Interviewer: A lone lysine stands out in this largely acidic and hydrophobic site on a bacterial 4Fe-4S ferredoxin-type domain-containing protein.

The target is: MGKVLRDYEVYLVYVDSDRCDSCEECVLMCPTDVFEMPHKAIPVRPQNCLGCLTCTALCKSDAIIITEI

The starting antibody Fv is: VH: EVQLLESGGGLVQPGGSLRLSCAASGFTFENSHMSWVRQAPGKGLEWVSSIYADGDTIYYADSVKGRFTISRDNSKNTLYLQMNSLRAEDTAVYYCARFYYGDYRSPNSDPVWGQGTTVTVSS VL: QAVLTQPASLSASPGASASLTCTLRSGISVGRNLIYWYQQKPGSPPQYLLRYFSDFAKQQGSGVPSRFSGSKDASANAGILLISGLQSEDEADYYCMIRDHGRYVFGGGTKLTVL

Designer: All structures and binding changes here are computed, not measured in a lab. H: and L: mark the antibody's heavy and light chains, each numbered sequentially; target residues have no prefix. Each mutant builds on the template, the best design so far.

Interviewer: Is the H:G102A, L:L34Y, L:D100G mutant predicted to bind more strongly?

Designer: No, more weakly. L:L34 rests against E25 and M29 in the template, while the other two only graze the target. The mutant has no reliable pose, so contacts can't explain the loss.

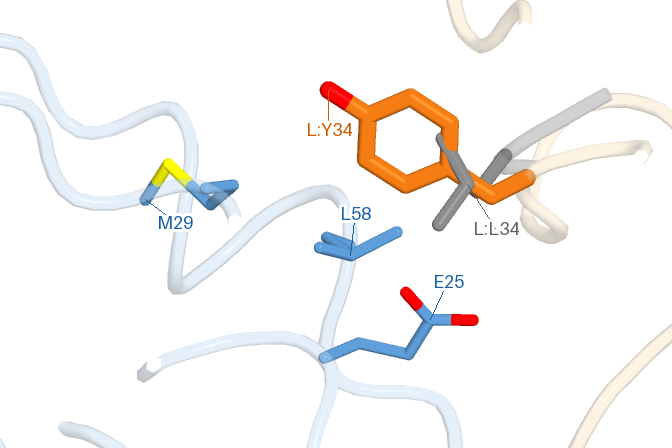
L:L34Y near E25, M29 and L58, with the old side chain gray, the new orange and target residues blue. Dashes in these pictures mark polar contacts in a single prediction; the description keeps to bonds found in a majority of the models.

Interviewer: Rate L:L34K with L:A57M: helps, hurts, or neutral?

Designer: Hurts badly, by prediction. Both original side chains lie against M29. Lysine may suit that greasy neighbor poorly, but the mutant can't be placed with confidence.

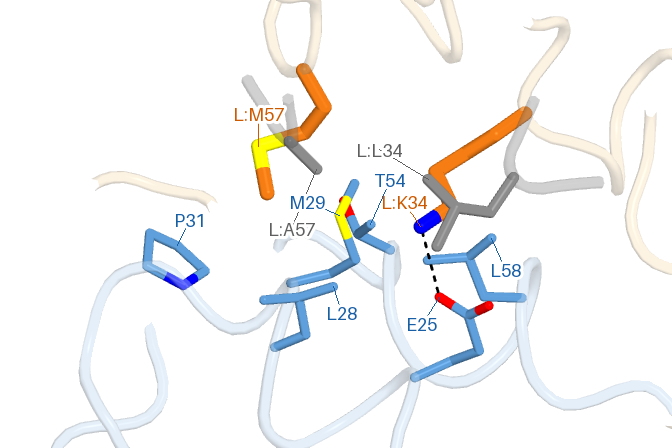
L:L34K and L:A57M near E25, L28, M29 and L58.

Interviewer: Are H:Y100P, H:R105Y and L:H101D together a gain or a loss?

Designer: A predicted gain, and this becomes the template. Proline only brushes C23 and E24, where tyrosine packed, and H:H33 now settles against E24. H:Y104 trades V27 and its E36 hydrogen bond for packing against D33 and R45. H:Y105 skims E36 and L:D101 makes no lasting contact, so the cause is unclear.

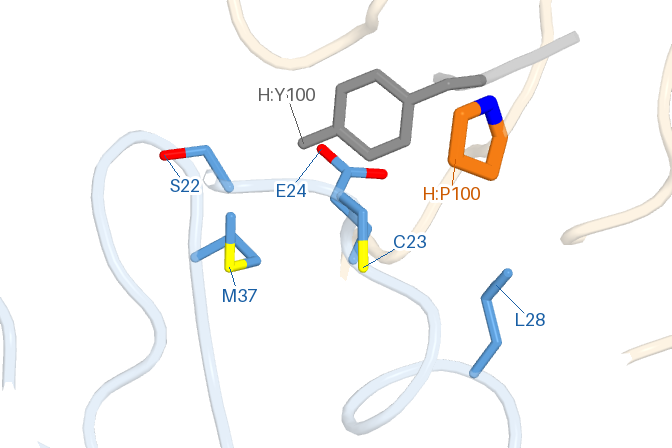
H:Y100P near C23, E24 and L28.

Interviewer: Any binding benefit from H:H33N with H:P100I?

Designer: Yes, a predicted benefit, and both carry forward. Asparagine keeps histidine's hydrogen bond to the S22 backbone but releases E24. Isoleucine fits against E24, E25 and L28, where proline hardly reached. That hydrophobic bulk plausibly outweighs the light-chain contacts lost at E25 and M29.

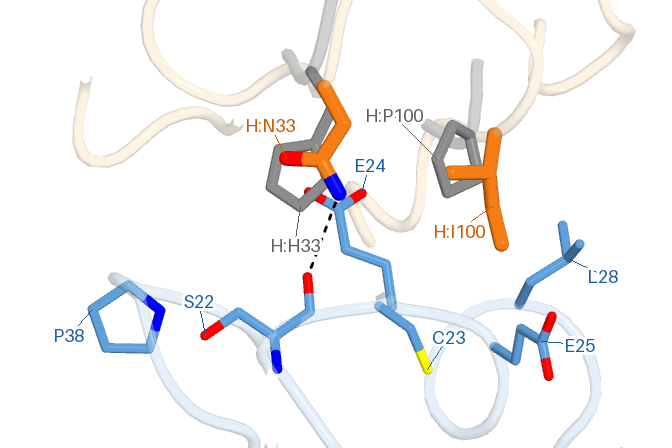
H:H33N and H:P100I near S22, E24, E25 and L28.

Interviewer: After H:Y104D and L:R99I, is modelled binding more or less avid?

Designer: Far less avid, the prediction says. Aspartate swaps tyrosine's packing for a salt bridge to R45. L:I99 keeps the backbone hydrogen bond to K60 but loses arginine's D21 salt bridge and C23 contact. Both substitutions make the antibody more negative, probably unhelpful against an acidic site.

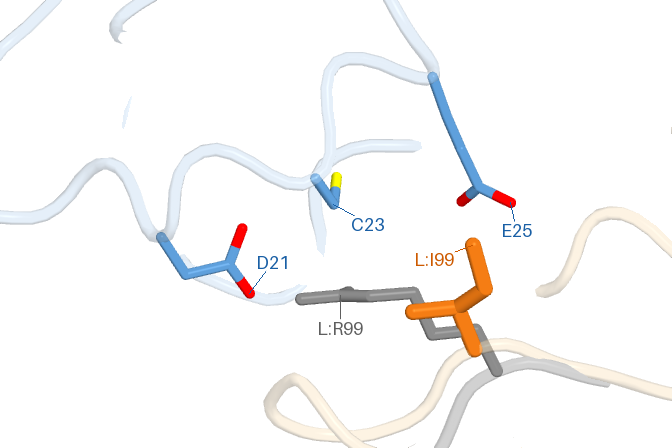
L:R99I near D21, C23 and E25.

Interviewer: Tell me whether L:L34Y, L:R51F and L:K58F affect binding.

Designer: They seem to: predicted binding weakens sharply. In the template, L:L34 meets E25 and M29, L:R51 meets L28, and L:K58 grazes M29. Three aromatic rings may crowd this helix, though there is no trustworthy pose to check.

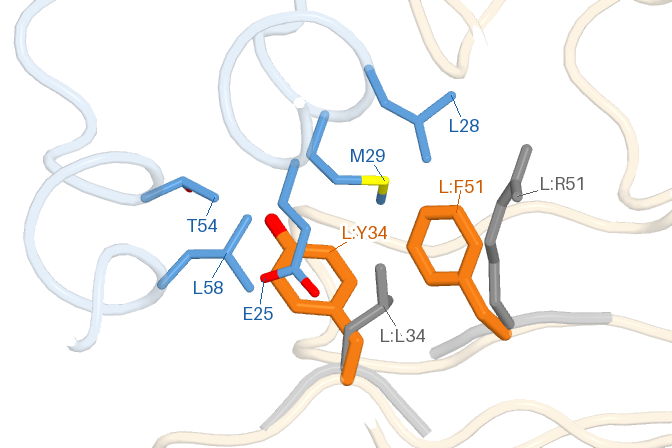
L:L34Y and L:R51F, laid onto the template's pose, near E25, L28 and M29.

Interviewer: Is the L:R32T, L:R51N mutant expected to be a stronger binder?

Designer: No, it's predicted to be much weaker. L:R32 hydrogen-bonds to the backbones of T56, A57 and C59, lies along K60 and pairs with D62. Short, neutral threonine keeps none of that network. L:N51 also loosens contact with L28, so the blame may be shared.

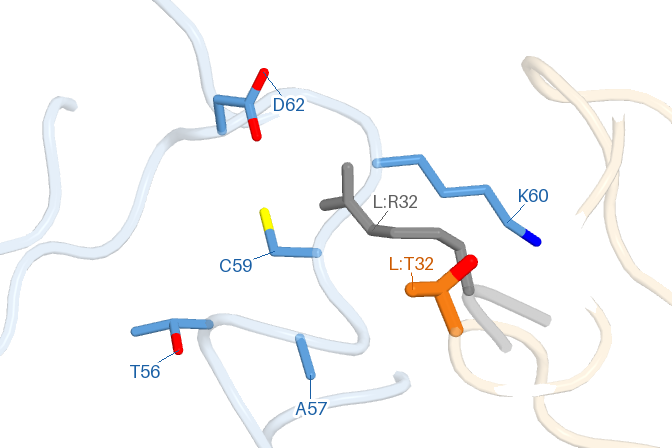
L:R32T near T56, A57, C59, K60 and D62.

Interviewer: How do H:G102A, H:Y104K and H:Y105R rate?

Designer: Neutral, as computed, so the template stays. Alanine keeps glycine's backbone hydrogen bond to E24 and adds packing with E24 and V27. Lysine gives up tyrosine's R45 contact but forms a salt bridge with D33. H:R105 holds nothing steadily. Gains and losses may cancel.

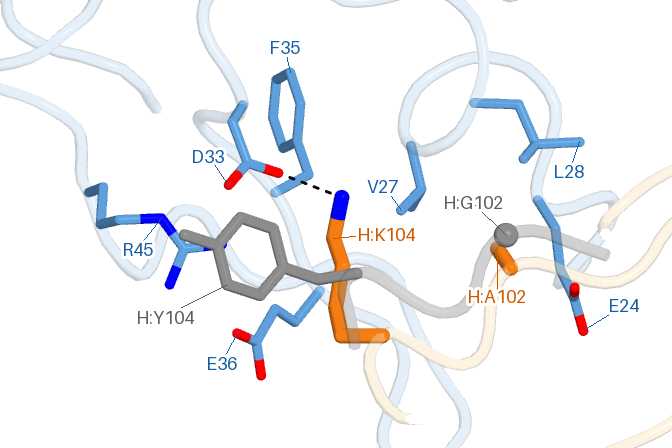
H:Y104K and H:G102A near E24, V27, D33, E36 and R45.

Interviewer: In your view, is H:G102Y with L:A57F a gain or a loss?

Designer: A modelled loss. Tyrosine reaches V27, L28 and D33, and phenylalanine covers M29, C30, P31, T54 and L58, far beyond alanine's reach. But the backbone bond to E24 goes, as does H:Y104's packing against E36. Touching more surface doesn't guarantee a better fit.

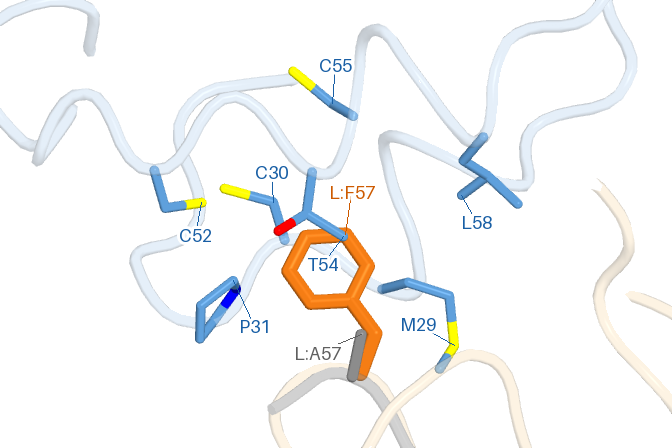
L:A57F near M29, C30, P31, T54 and L58.

Interviewer: Any benefit from H:Y52Q, H:Y104F and L:R99N?

Designer: None; they're a large predicted liability. H:Q52 hydrogen-bonds to the S22 backbone instead of packing there. H:F104 moves to L28 and M29, and H:G102 releases E24. L:N99 loses the D21 salt bridge, while L:D101 sits close to D21, where like charges probably repel.

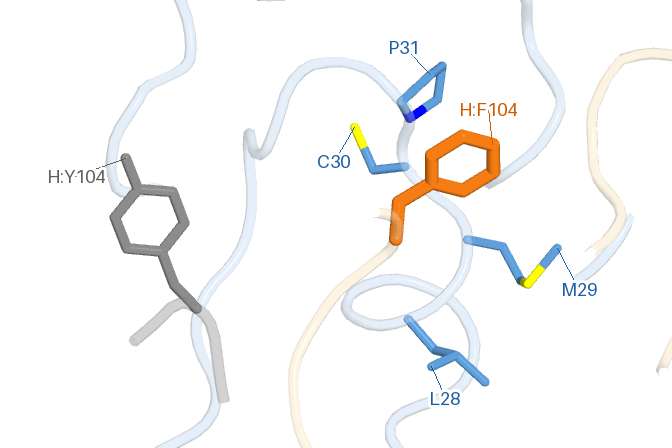
H:Y104F, with the template laid onto the new pose, near L28, M29 and P31.

Interviewer: With H:Y52S and H:A53L, is expected binding tighter or looser?

Designer: Looser, by prediction. Leucine finds M37, whereas alanine only skimmed H39, but serine scarcely reaches S22, which tyrosine lay against. Losing the ring may cost more than the new contacts repay.

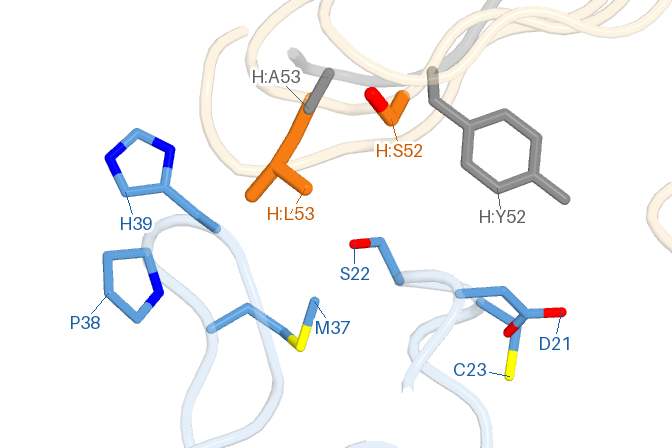
H:Y52S and H:A53L near S22, M37 and H39.

Interviewer: Do H:S32N, H:G102M and L:F53L affect binding?

Designer: Computed binding weakens greatly. H:S32 has little contact to lose. Methionine lies against E24, V27 and M37 but forfeits the E24 hydrogen bond. L:L53 keeps L58 while losing T54 and A57, suggesting that phenylalanine's broad face covers that helix better.

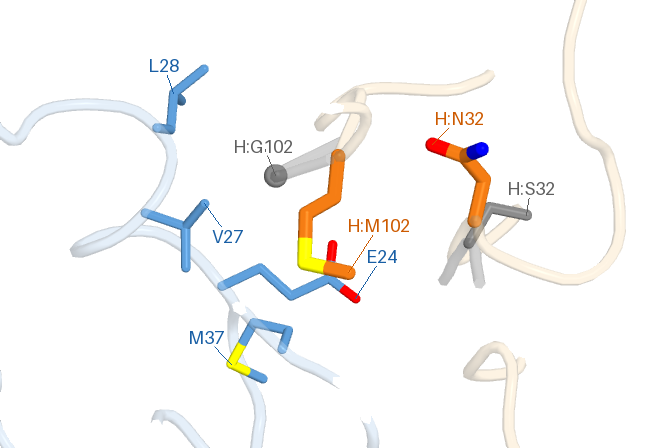
H:G102M and H:S32N near E24, V27 and M37.

Interviewer: Is the H:G102N, H:Y104K, H:S109P mutant predicted to be stronger?

Designer: Yes, stronger in the prediction, and it becomes the template. Where glycine offered only a backbone bond, asparagine hydrogen-bonds to E24's side chain and backbone and nestles against V27 and L28. Proline firms up serine's faint L28 contact, and L:Y36 regains a hydrogen bond to E25. Lysine sheds tyrosine's packing, so the other two look likelier contributors, though neither is tested alone.

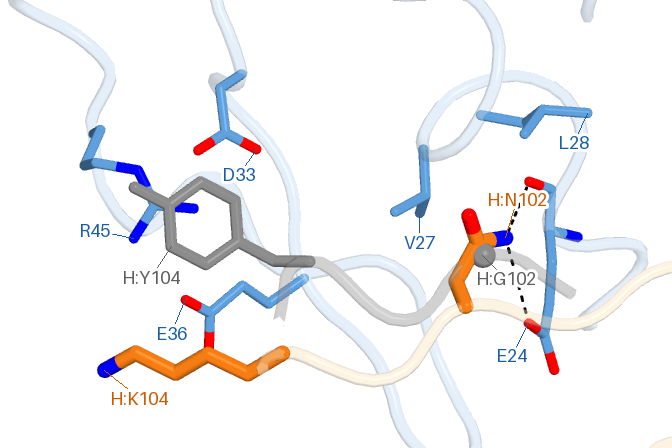
H:G102N and H:Y104K near E24, V27, L28 and E36.

Interviewer: Rate H:I100L, L:R32K and L:Y36T together.

Designer: They hurt predicted binding. Lysine keeps arginine's charge but holds only A57, suggesting that the network needs the branched guanidinium group and its several hydrogen-bond donors. E25 also loses both the H:I100 packing and the L:Y36 hydrogen bond.

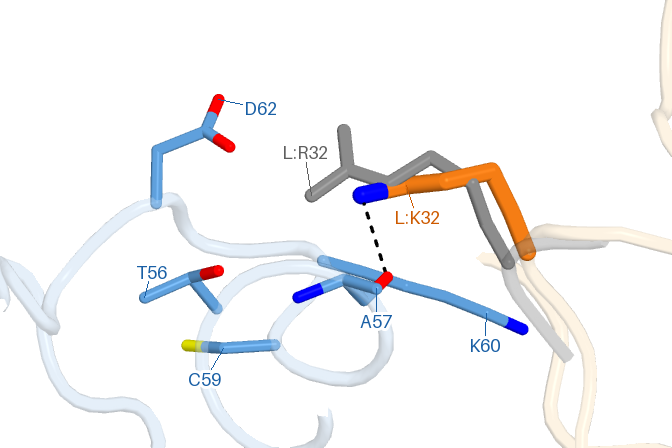
L:R32K near T56, A57, C59, K60 and D62.

Interviewer: Gain or loss for H:N33H, H:A53P and H:I100K?

Designer: A large computed loss. Histidine exchanges the S22 bond for E24, and proline loses a faint H39 contact. Lysine pairs with E25 and bonds to the C23 backbone, but isoleucine's packing disappears and L:Y36 releases E25. A salt bridge may not repay the cost of pulling charges out of water.

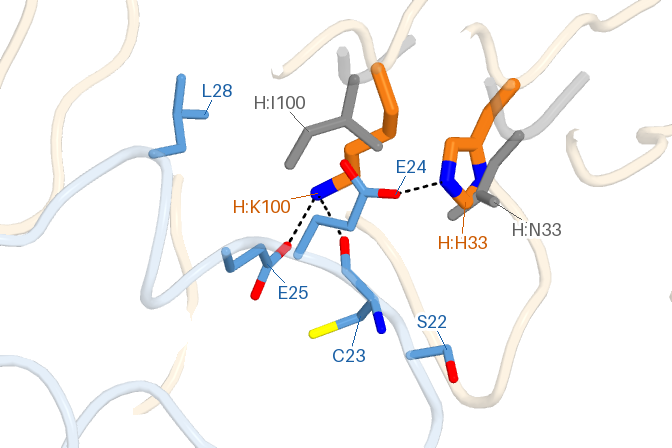
H:I100K and H:N33H near S22, C23, E24, E25 and L28.

Interviewer: Any benefit from H:N33G, H:Y101S and L:R32F?

Designer: None; the predicted penalty is severe. Glycine bonds to E24 instead of S22, and H:S101 stays as peripheral as the tyrosine. Phenylalanine leans on A57 but cannot supply arginine's hydrogen bonds or salt bridge, plausibly the main cost.

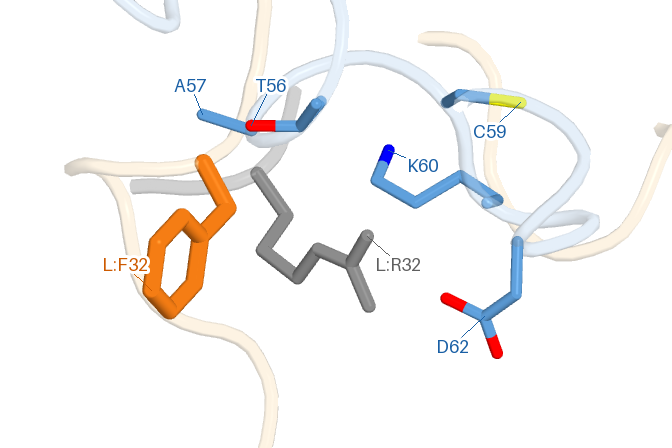
L:R32F near T56, A57, C59, K60 and D62.

Interviewer: Which design ranks best overall?

Designer: The one carrying H:H33N, H:Y100I, H:G102N, H:Y104K, H:R105Y, H:S109P and L:H101D. Its predicted binding is far better than the start's, and its interface is confidently modelled.

Its sequence is: VH: EVQLLESGGGLVQPGGSLRLSCAASGFTFENSNMSWVRQAPGKGLEWVSSIYADGDTIYYADSVKGRFTISRDNSKNTLYLQMNSLRAEDTAVYYCARFIYNDKYSPNPDPVWGQGTTVTVSS VL: QAVLTQPASLSASPGASASLTCTLRSGISVGRNLIYWYQQKPGSPPQYLLRYFSDFAKQQGSGVPSRFSGSKDASANAGILLISGLQSEDEADYYCMIRDDGRYVFGGGTKLTVL

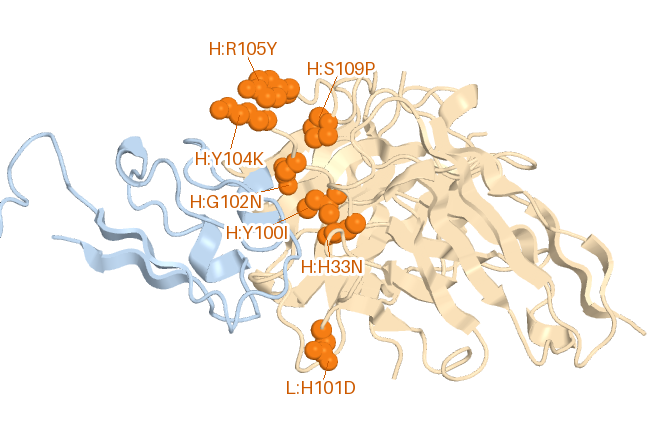
The final complex, target pale blue and binder pale orange, with side chains that differ from the start as orange spheres.

Interviewer: What does this target want from a binder?

Designer: Substitutions come in groups here, so each preference is an inference. On the light chain, the predictions favor two arginines: L:R32 for the backbone around K60 and the charge of D62, and L:R99 for D21. They also favor hydrophobic L:L34 and small L:A57 against M29, aromatic L:F53 across T54, A57 and L58, and L:Y36 bonding to E25.

On the heavy chain, they favor nonpolar H:I100 and H:P109 around L28, compact polar H:N102 bonding to E24, and H:N33 with aromatic H:Y52 at S22. Lysine is tolerated in place of H:Y104.

They disfavor replacing either arginine, burying a charge in place of H:I100, crowding M29 with larger side chains, and trading the E24 hydrogen bonds for bulk.